# Exploring an antibody's interface with a bacterial YlxR domain protein

The starting design is an antibody Fv modelled against a bacterial YlxR domain-containing protein. Its light chain (VL) lies across a target strand and the neighbouring helix, while its heavy chain (VH) gathers around the end of that helix. All structures and changes in binding described here come from computation, not from experiment.

Target sequence: MTERRCIGCWQVKDRENLIKITAEHEHKNIVINPDSKTFGRAAYLCYNKSCIESAFKKGKLGKHLKANLPNELKGQLLDELRNS

Starting design: VH: EVQLVESGGGLVQPGGSLKLSCAASGFTFSDYPMNWVRQAPGKGLEWVARIYSKSFDYDTYYADSVKDRFTISRDDSKNTAYLQMNNLKTEDTAVYYCARGPDKRSDNPAYWGQGTLVTVSS VL: QTVVTQEPSLTVSPGGTVTLTCGSSTGDVIYNYRANWVQQKPGQAPRGLIGSRNKPISGTPARFSGSLLGGKAALTLSGVQPEDEAEYYCLLNRASVAVFGGGTKLTVL

Predicted complex (target, then binder):
Amino acid sequence: MTERRCIGCWQVKDRENLIKITAEHEHKNIVINPDSKTFGRAAYLCYNKSCIESAFKKGKLGKHLKANLPNELKGQLLDELRNS
Amino acid sequence: EVQLVESGGGLVQPGGSLKLSCAASGFTFSDYPMNWVRQAPGKGLEWVARIYSKSFDYDTYYADSVKDRFTISRDDSKNTAYLQMNNLKTEDTAVYYCARGPDKRSDNPAYWGQGTLVTVSS
Amino acid sequence: QTVVTQEPSLTVSPGGTVTLTCGSSTGDVIYNYRANWVQQKPGQAPRGLIGSRNKPISGTPARFSGSLLGGKAALTLSGVQPEDEAEYYCLLNRASVAVFGGGTKLTVL
């Protein structure tokens, strides 16, 4: 059982219950829930609106990933709550 | 069997209005997001609008080409989605399809009706 | 504004293999864009084939598969049949706003 910390609420959760966000090394893409072939720095978020919104406050997610975040990323994460 | 039947198309002058309906059967309509997609004669598909289910607060989204002129809505008690089209332009001439997502938690169009023709012409 | 680009036309022999691609003007097509594939035969309504994350829609023949390939979404037809002659559209979703590509006309000769 693998656990990770949510960057939104800072609580430790089972990784299977978290959104994974990876800053891709090669192409600098920010990928949501990538397959195993996507390598790079990762962050994790609970599947809820408050954790997603918190991750964007004060540049927290971009700083953790060491990457520039595309403008649509927050909307794509919120879509993940509606789409499986 | 999923069935979607569009109606309300016809001939209208520029600046006019029409309201399209999409009658659904064969599934629990209230659980699914619904889309409108149009196809101008001899052209490709253009996504127009989406409305989510009650579970997602009936959130709506529109293509830029129709924003502020078109309104998507639904009446779950009648198993019907609607597209109110205002200030119509000749470039809005198309067959209008309604479409359902592939499942309750997927939004992109998967199951399609047969379409209704809207002609905007003087 | 996002432009979604597909090959305008492709030709394949019956029994052959062909790959259709779908690119975005904004960069690589990644899983975030939830690419979908739709088939339309002349005079008919569209039919969904491949949903988000390359999941086949119910009733899609096994010869159709979706993937991400070289920064584009891809639809591969293996063992093409004459009835596969059609126009194929990809759709990319971008923060709940969807954009169709221009379509690929597939000719089976």

Numbering is sequential along each chain. Binder residues carry a VH or VL prefix, and unprefixed residues belong to the target. Each candidate is built on, and compared with, the best design so far, called the working design.

## 1. VH D59G/VL R34T

VH D59 forms a salt bridge with target R82, while VL R34 pairs with D79 and rests against N83. Is VH D59G/VL R34T an upgrade?

No, it is predicted to be a large downgrade, with no reliable placement on the target. Removing charged partners from both chains probably loosens the hold on the helix.

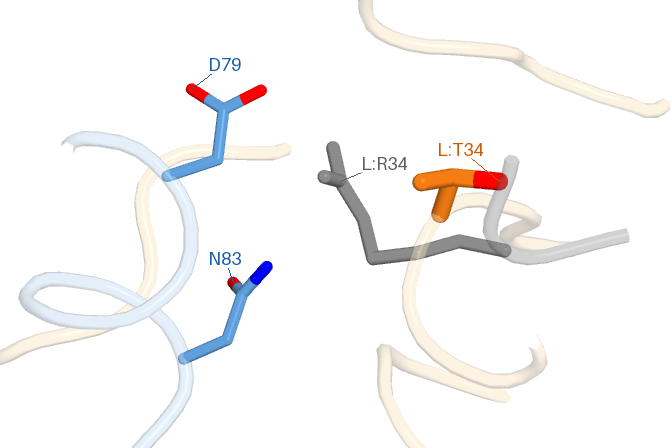
VL R34T beside target D79 and N83, with the old side chain gray, the new one orange and target residues blue. Throughout, dashed lines are the polar contacts of just the one model drawn; the discussion ignores those that don't recur across predictions.

## 2. VH Y52F/VL Y31K

VH Y52 lies against target R82, and VL Y31 touches and hydrogen-bonds to D35. Is binding lost with VH Y52F/VL Y31K?

Yes, predicted binding declines sharply, and the complex becomes uncertain. Lysine could in principle pair with D35, but it may be a poor replacement for a broad ring. The missing VH hydroxyl could also matter.

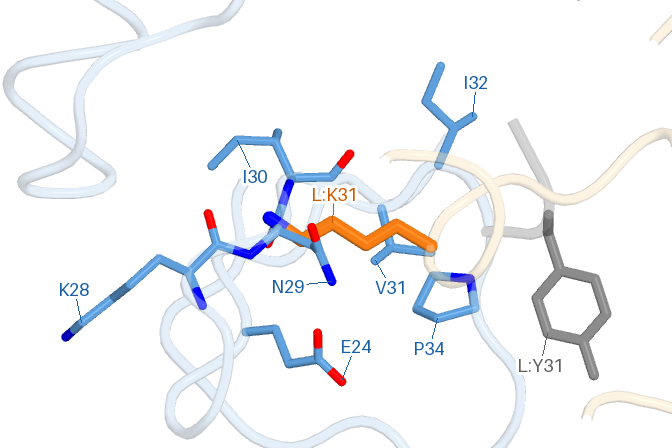
VL Y31K laid onto the working design's pose, near target V31, I32 and P34.

## 3. VH R105K/VL D28L

VH R105 hydrogen-bonds to the target backbone at L81 and S84, and VL D28 bonds to N29. Would VH R105K/VL D28L outcompete the working design?

No, it is expected to lose badly, and no dependable binding arrangement emerges. Lysine keeps the charge but lacks arginine's spread of hydrogen-bond donors, while leucine's side chain cannot hydrogen-bond at all. Either could be responsible.

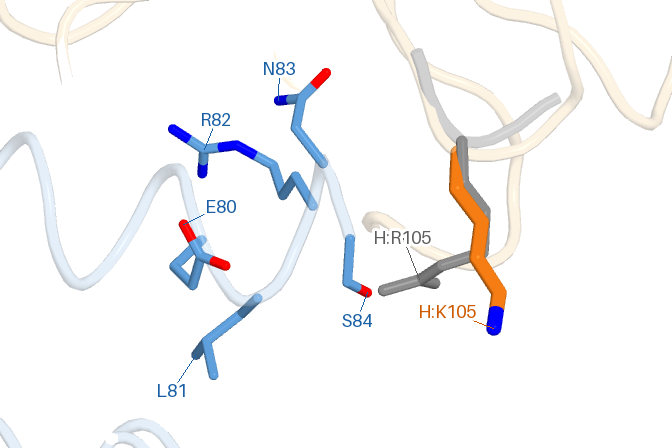
VH R105K beside target residues E80 through S84.

## 4. VH Y52H/VL S96V

VH Y52 leans on target R82, and VL S96 hydrogen-bonds to D79 and R82. Assuming VH Y52H/VL S96V were built, would it beat the working design?

Probably not; it is predicted to fall far short, with its position unresolved. Valine puts a nonpolar branch beside charged groups, and the smaller histidine may cover R82 less well.

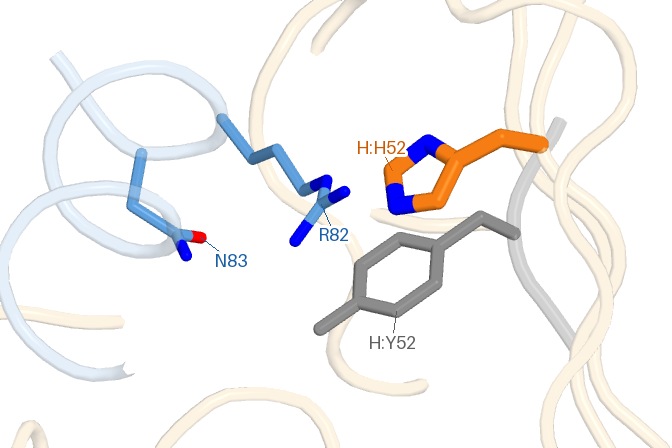
VH Y52H beside target R82 and N83.

## 5. VH F56E/VH R105L

VH F56 presses against target R82, and VH R105 holds the backbone at L81 and S84. Would VH F56E/VH R105L be a gain or a loss for binding?

A predicted loss. VH E56 makes a salt bridge with R82, but VH L105 only grazes that residue and gives up the backbone bonds. The new charge pair apparently cannot repay what is removed.

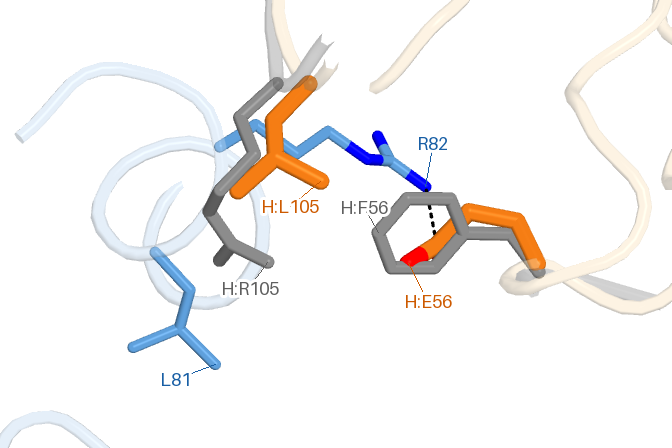
VH F56E/VH R105L near target L81 and R82, with the old binder laid onto the new pose.

## 6. VL K55R/VL S96D

VL K55 has no lasting target contact, whereas VL S96 bonds to D79 and R82. Is VL K55R/VL S96D an upgrade?

No, the computed result is a steep downgrade, without a trustworthy fit. Repulsion between the new aspartate and D79 is a plausible cause, though the substitutions are not tested separately.

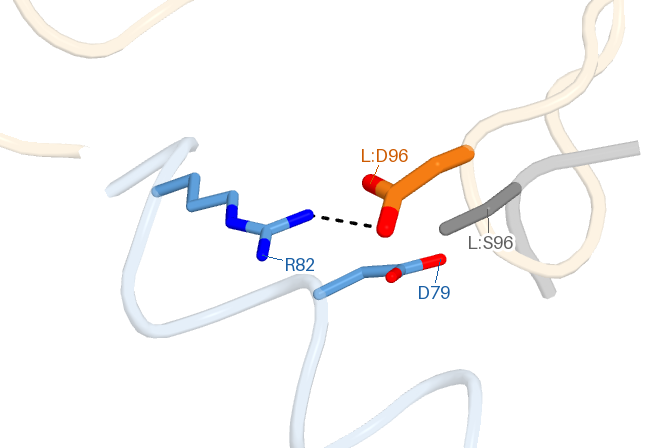
VL S96D beside target D79 and R82.

## 7. VL I30M/VL R94Y

VL I30 sits against target N29 and V31, and VL R94 forms a salt bridge with E72. Is binding lost with VL I30M/VL R94Y?

Yes, modelled binding declines. VL M30 merely brushes N29, and VL Y94 finds no stable partner. VL D28 also loses its bond to N29, while VL Y31 and VL N32 lose their packing against D35 and V31, respectively. The disturbance seems to spread along the loop.

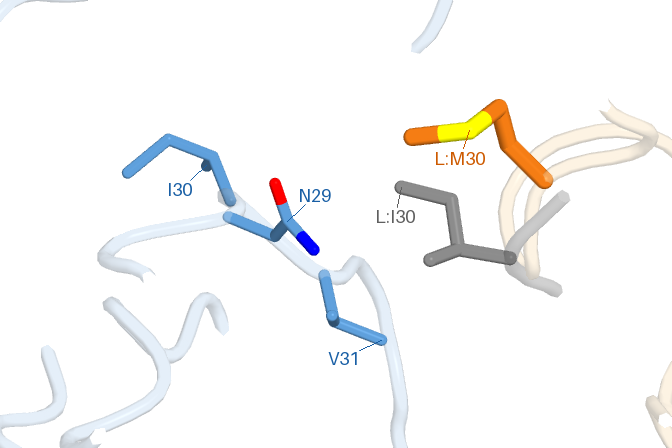
VL I30M beside target N29, I30 and V31.

## 8. VH P33Q/VL R53K

VH P33 makes no consistent target contact, while VL R53 bonds to the N33 backbone and pairs with E80. Would VH P33Q/VL R53K outcompete the working design?

No, the prediction has it losing by a wide margin, with no settled orientation. Lysine may be unable to span both partners, and replacing proline could reshape the VH loop.

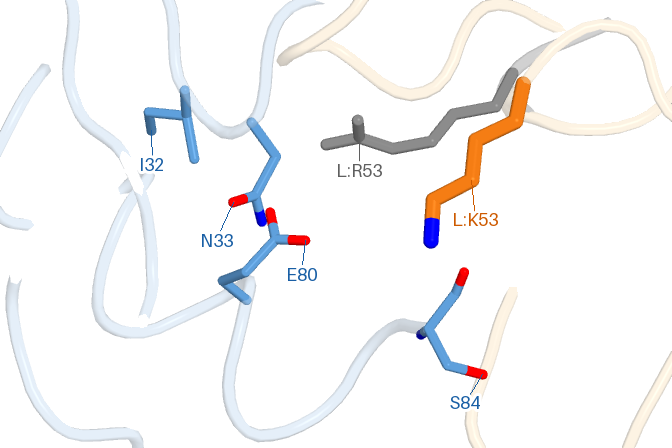
VL R53K laid onto the working design's pose, near target I32, N33, E80 and S84.

## 9. VH R105Y/VL I30R

VH R105 bonds to the target backbone at L81 and S84, and VL I30 covers N29 and V31. If VH R105Y/VL I30R were built, would it bind better than the working design?

Probably not; predicted binding is far weaker, and the geometry is unclear. Tyrosine likely cannot reproduce arginine's bonding, while a long charged side chain may fit poorly against V31.

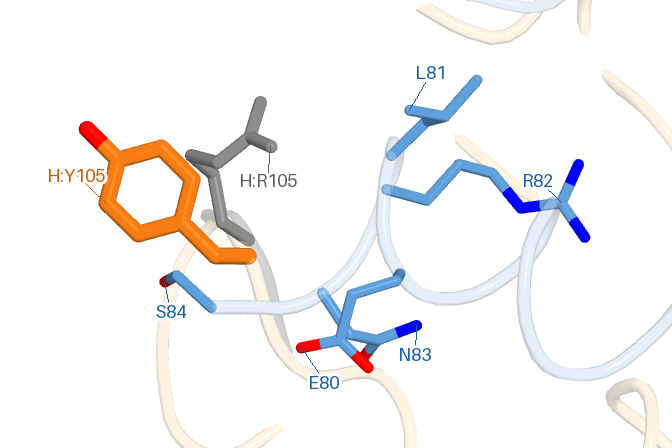
VH R105Y laid onto the working design's pose, near target E80 through S84.

## 10. VH P109I/VL A35T

Neither VH P109 nor VL A35 keeps contact with the target. Would VH P109I/VL A35T be a gain or a loss?

A large predicted gain, and this candidate becomes the working design. Neither new residue engages the target. Elsewhere, VL Y33 gains a hydrogen bond to E72, VL R53 settles against N33 but loses its E80 salt bridge, and VL A95 leaves G75. These contacts do not readily explain the size of the gain, which may come from altered support for the binding loops.

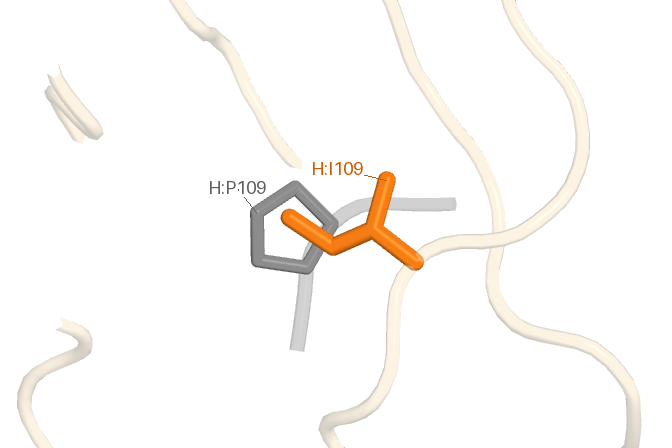
VH P109I, with no target residue close enough to be drawn.

## 11. VH R105Q/VL D28T

VH R105 now bonds to the target's L81 backbone and lies along R82, while VL D28 touches and bonds to N29. Is VH R105Q/VL D28T an upgrade?

No, a major downgrade is predicted, with no credible docking. Both replacements are polar but neutral, suggesting that charge or precise reach matters at one or both sites.

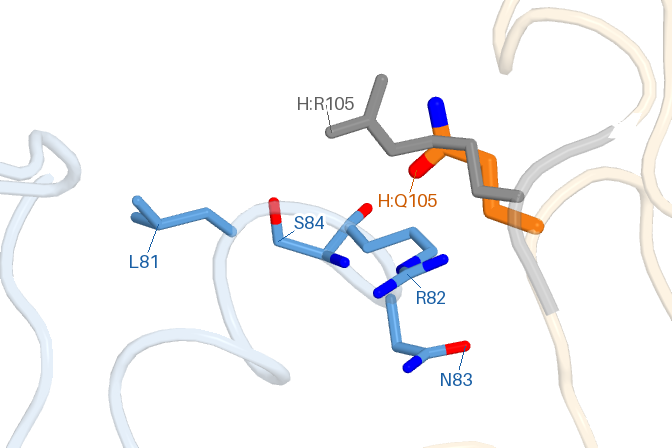
VH R105Q beside target L81 through S84.

## 12. VH S106K/VL R94T

VH S106 only skims target N83, and VL R94 pairs with E72. Is binding lost with VH S106K/VL R94T?

Yes, computed binding drops steeply, and the new contacts cannot be assigned. Threonine cannot keep the salt bridge, a possible cause shared with candidate 7. The added lysine might also crowd the helix end.

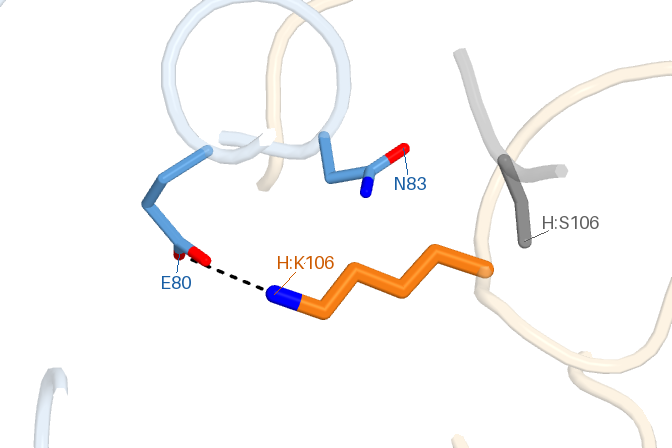
VH S106K beside target E80 and N83.

## 13. VH Y52E/VL Y31E

VH Y52 rests on target R82, and VL Y31 spreads over V31, P34 and D35, hydrogen-bonding to the last. Would VH Y52E/VL Y31E outcompete the working design?

No, it is expected to lose. VH E52 scarcely reaches R82, and VH D59 and VH Y61 lose their bonds to it. VL E31 still touches V31 and P34 and bonds to the D35 backbone, but brings negative charge close to that aspartate. Repulsion and poorer enclosure of R82 probably both contribute.

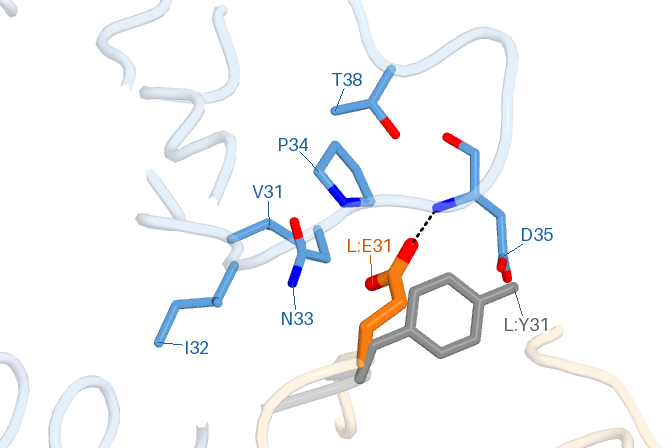
VL Y31E beside target V31, P34 and D35.

## 14. VL I30V/VL Y33H

VL I30 contacts target N29, and VL Y33 hydrogen-bonds to E72. Assuming VL I30V/VL Y33H were built, would it beat the working design?

Probably not; its modelled binding falls far short. Neither replacement maintains contact with the target, presumably because the shorter side chains no longer reach.

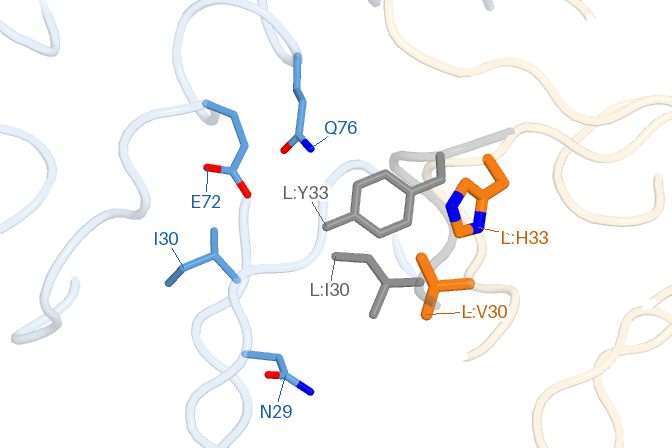
VL I30V/VL Y33H near target N29, I30, E72 and Q76.

## 15. VH F56L/VH D59N

VH F56 lies against target R82, and VH D59 forms a salt bridge with it. Would VH F56L/VH D59N be a gain or a loss?

Neither one: predicted binding is about the same, so the working design stays. VH L56 preserves the packing, while VH N59 hardly meets R82. VH Y61 and VH R105 stop packing against R82, and VL Y33 loses its E72 bond. The salt bridge appears dispensable in this setting, as does that hydrogen bond.

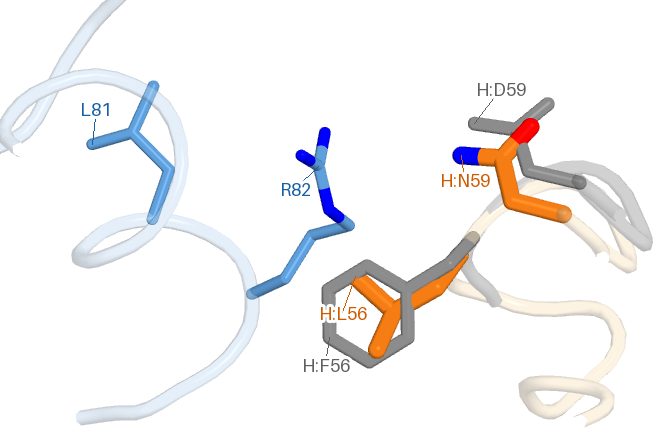
VH F56L/VH D59N beside target L81 and R82.

## 16. VH R105D/VL R34S

VH R105 engages target R82 and the L81 backbone, while VL R34 pairs with D79 and touches N83. Is VH R105D/VL R34S an upgrade?

No, it is a severe predicted downgrade, with no well-defined complex. Aspartate is likely unwelcome near the carbonyl oxygens at the helix end, and serine cannot supply a charge to match D79.

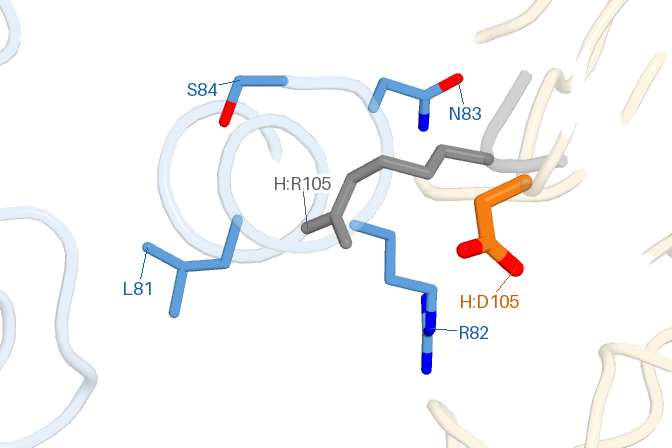
VH R105D laid onto the working design's pose, near target L81 through S84.

## 17. VH Y52W/VH F56Q

The rings of VH Y52 and VH F56 both rest against target R82. Is binding lost with VH Y52W/VH F56Q?

No, predicted binding improves, and both substitutions enter the working design. VH W52 keeps the packing, and VH Q56 hydrogen-bonds to the R82 backbone. VH D59 gains packing against R82 as VH Y61 and VH R105 lose theirs, and VH D107 gains a bond to N83. A broader ring with a polar neighbour may suit both the side chain and the backbone of R82.

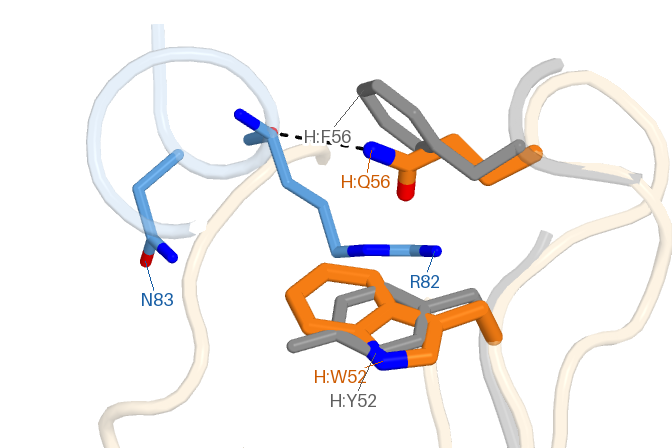
VH Y52W/VH F56Q beside target R82 and N83.

## 18. VH R105L/VL N32L

VH R105 now bonds to the target backbone at L81, R82 and S84 and touches N83. VL N32 bonds to Q76 and the backbone of I30 and I32, nestling against V31, I32 and Q76. Would VH R105L/VL N32L outcompete the working design?

No, it is predicted to lose heavily, with no convincing placement. Leucine side chains cannot make these bonds. VH R105L also appears in the milder loss of candidate 5, hinting that VL N32 matters, although the backgrounds differ.

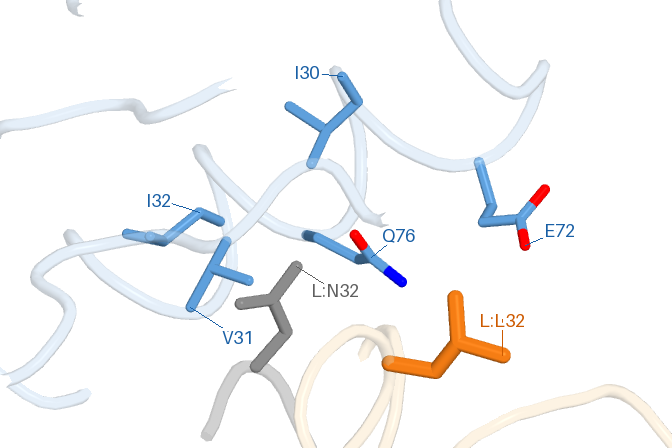
VL N32L laid onto the working design's pose, near target I30, V31, I32 and Q76.

## The final design and what the target wants

The best design is candidate 17, which carries VH Y52W/VH F56Q/VH P109I/VL A35T. It is predicted to bind far better than the start, with a confidently modelled interface.

Final design: VH: EVQLVESGGGLVQPGGSLKLSCAASGFTFSDYPMNWVRQAPGKGLEWVARIWSKSQDYDTYYADSVKDRFTISRDDSKNTAYLQMNNLKTEDTAVYYCARGPDKRSDNIAYWGQGTLVTVSS VL: QTVVTQEPSLTVSPGGTVTLTCGSSTGDVIYNYRTNWVQQKPGQAPRGLIGSRNKPISGTPARFSGSLLGGKAALTLSGVQPEDEAEYYCLLNRASVAVFGGGTKLTVL

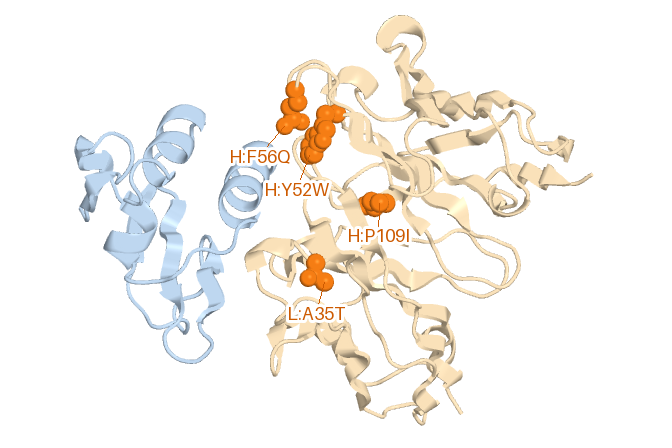
The whole final complex, with the target pale blue, the binder pale orange and side chains that differ from the start as orange spheres.

Because substitutions come in pairs, preferences at single positions are inferences. At the helix end, the predictions favor surrounding target R82 with a large aromatic ring at VH 52 and hydrogen-bonding partners at VH Q56 and VH Y61. The charge of VH D59 seems negotiable. Arginine at VH 105 holds the target backbone, and every candidate replacing it fares worse, while VH D107 bonds to N83.

Along the helix's acidic face, the predictions favor arginines at VL 94, VL 34 and VL 53, facing E72, D79 and E80, with a small, neutral, polar residue at VL 96. On the strand and adjoining loop, they favor hydrogen bonds from VL D28 and VL N32, with packing from VL I30 and VL Y31. Away from direct contact, they favor VH I109 together with VL T35.

They argue against placing acids beside D35 or D79, shortening side chains that reach the strand, replacing hydrogen-bonding side chains with nonpolar ones, and assuming that lysine can stand in for arginine.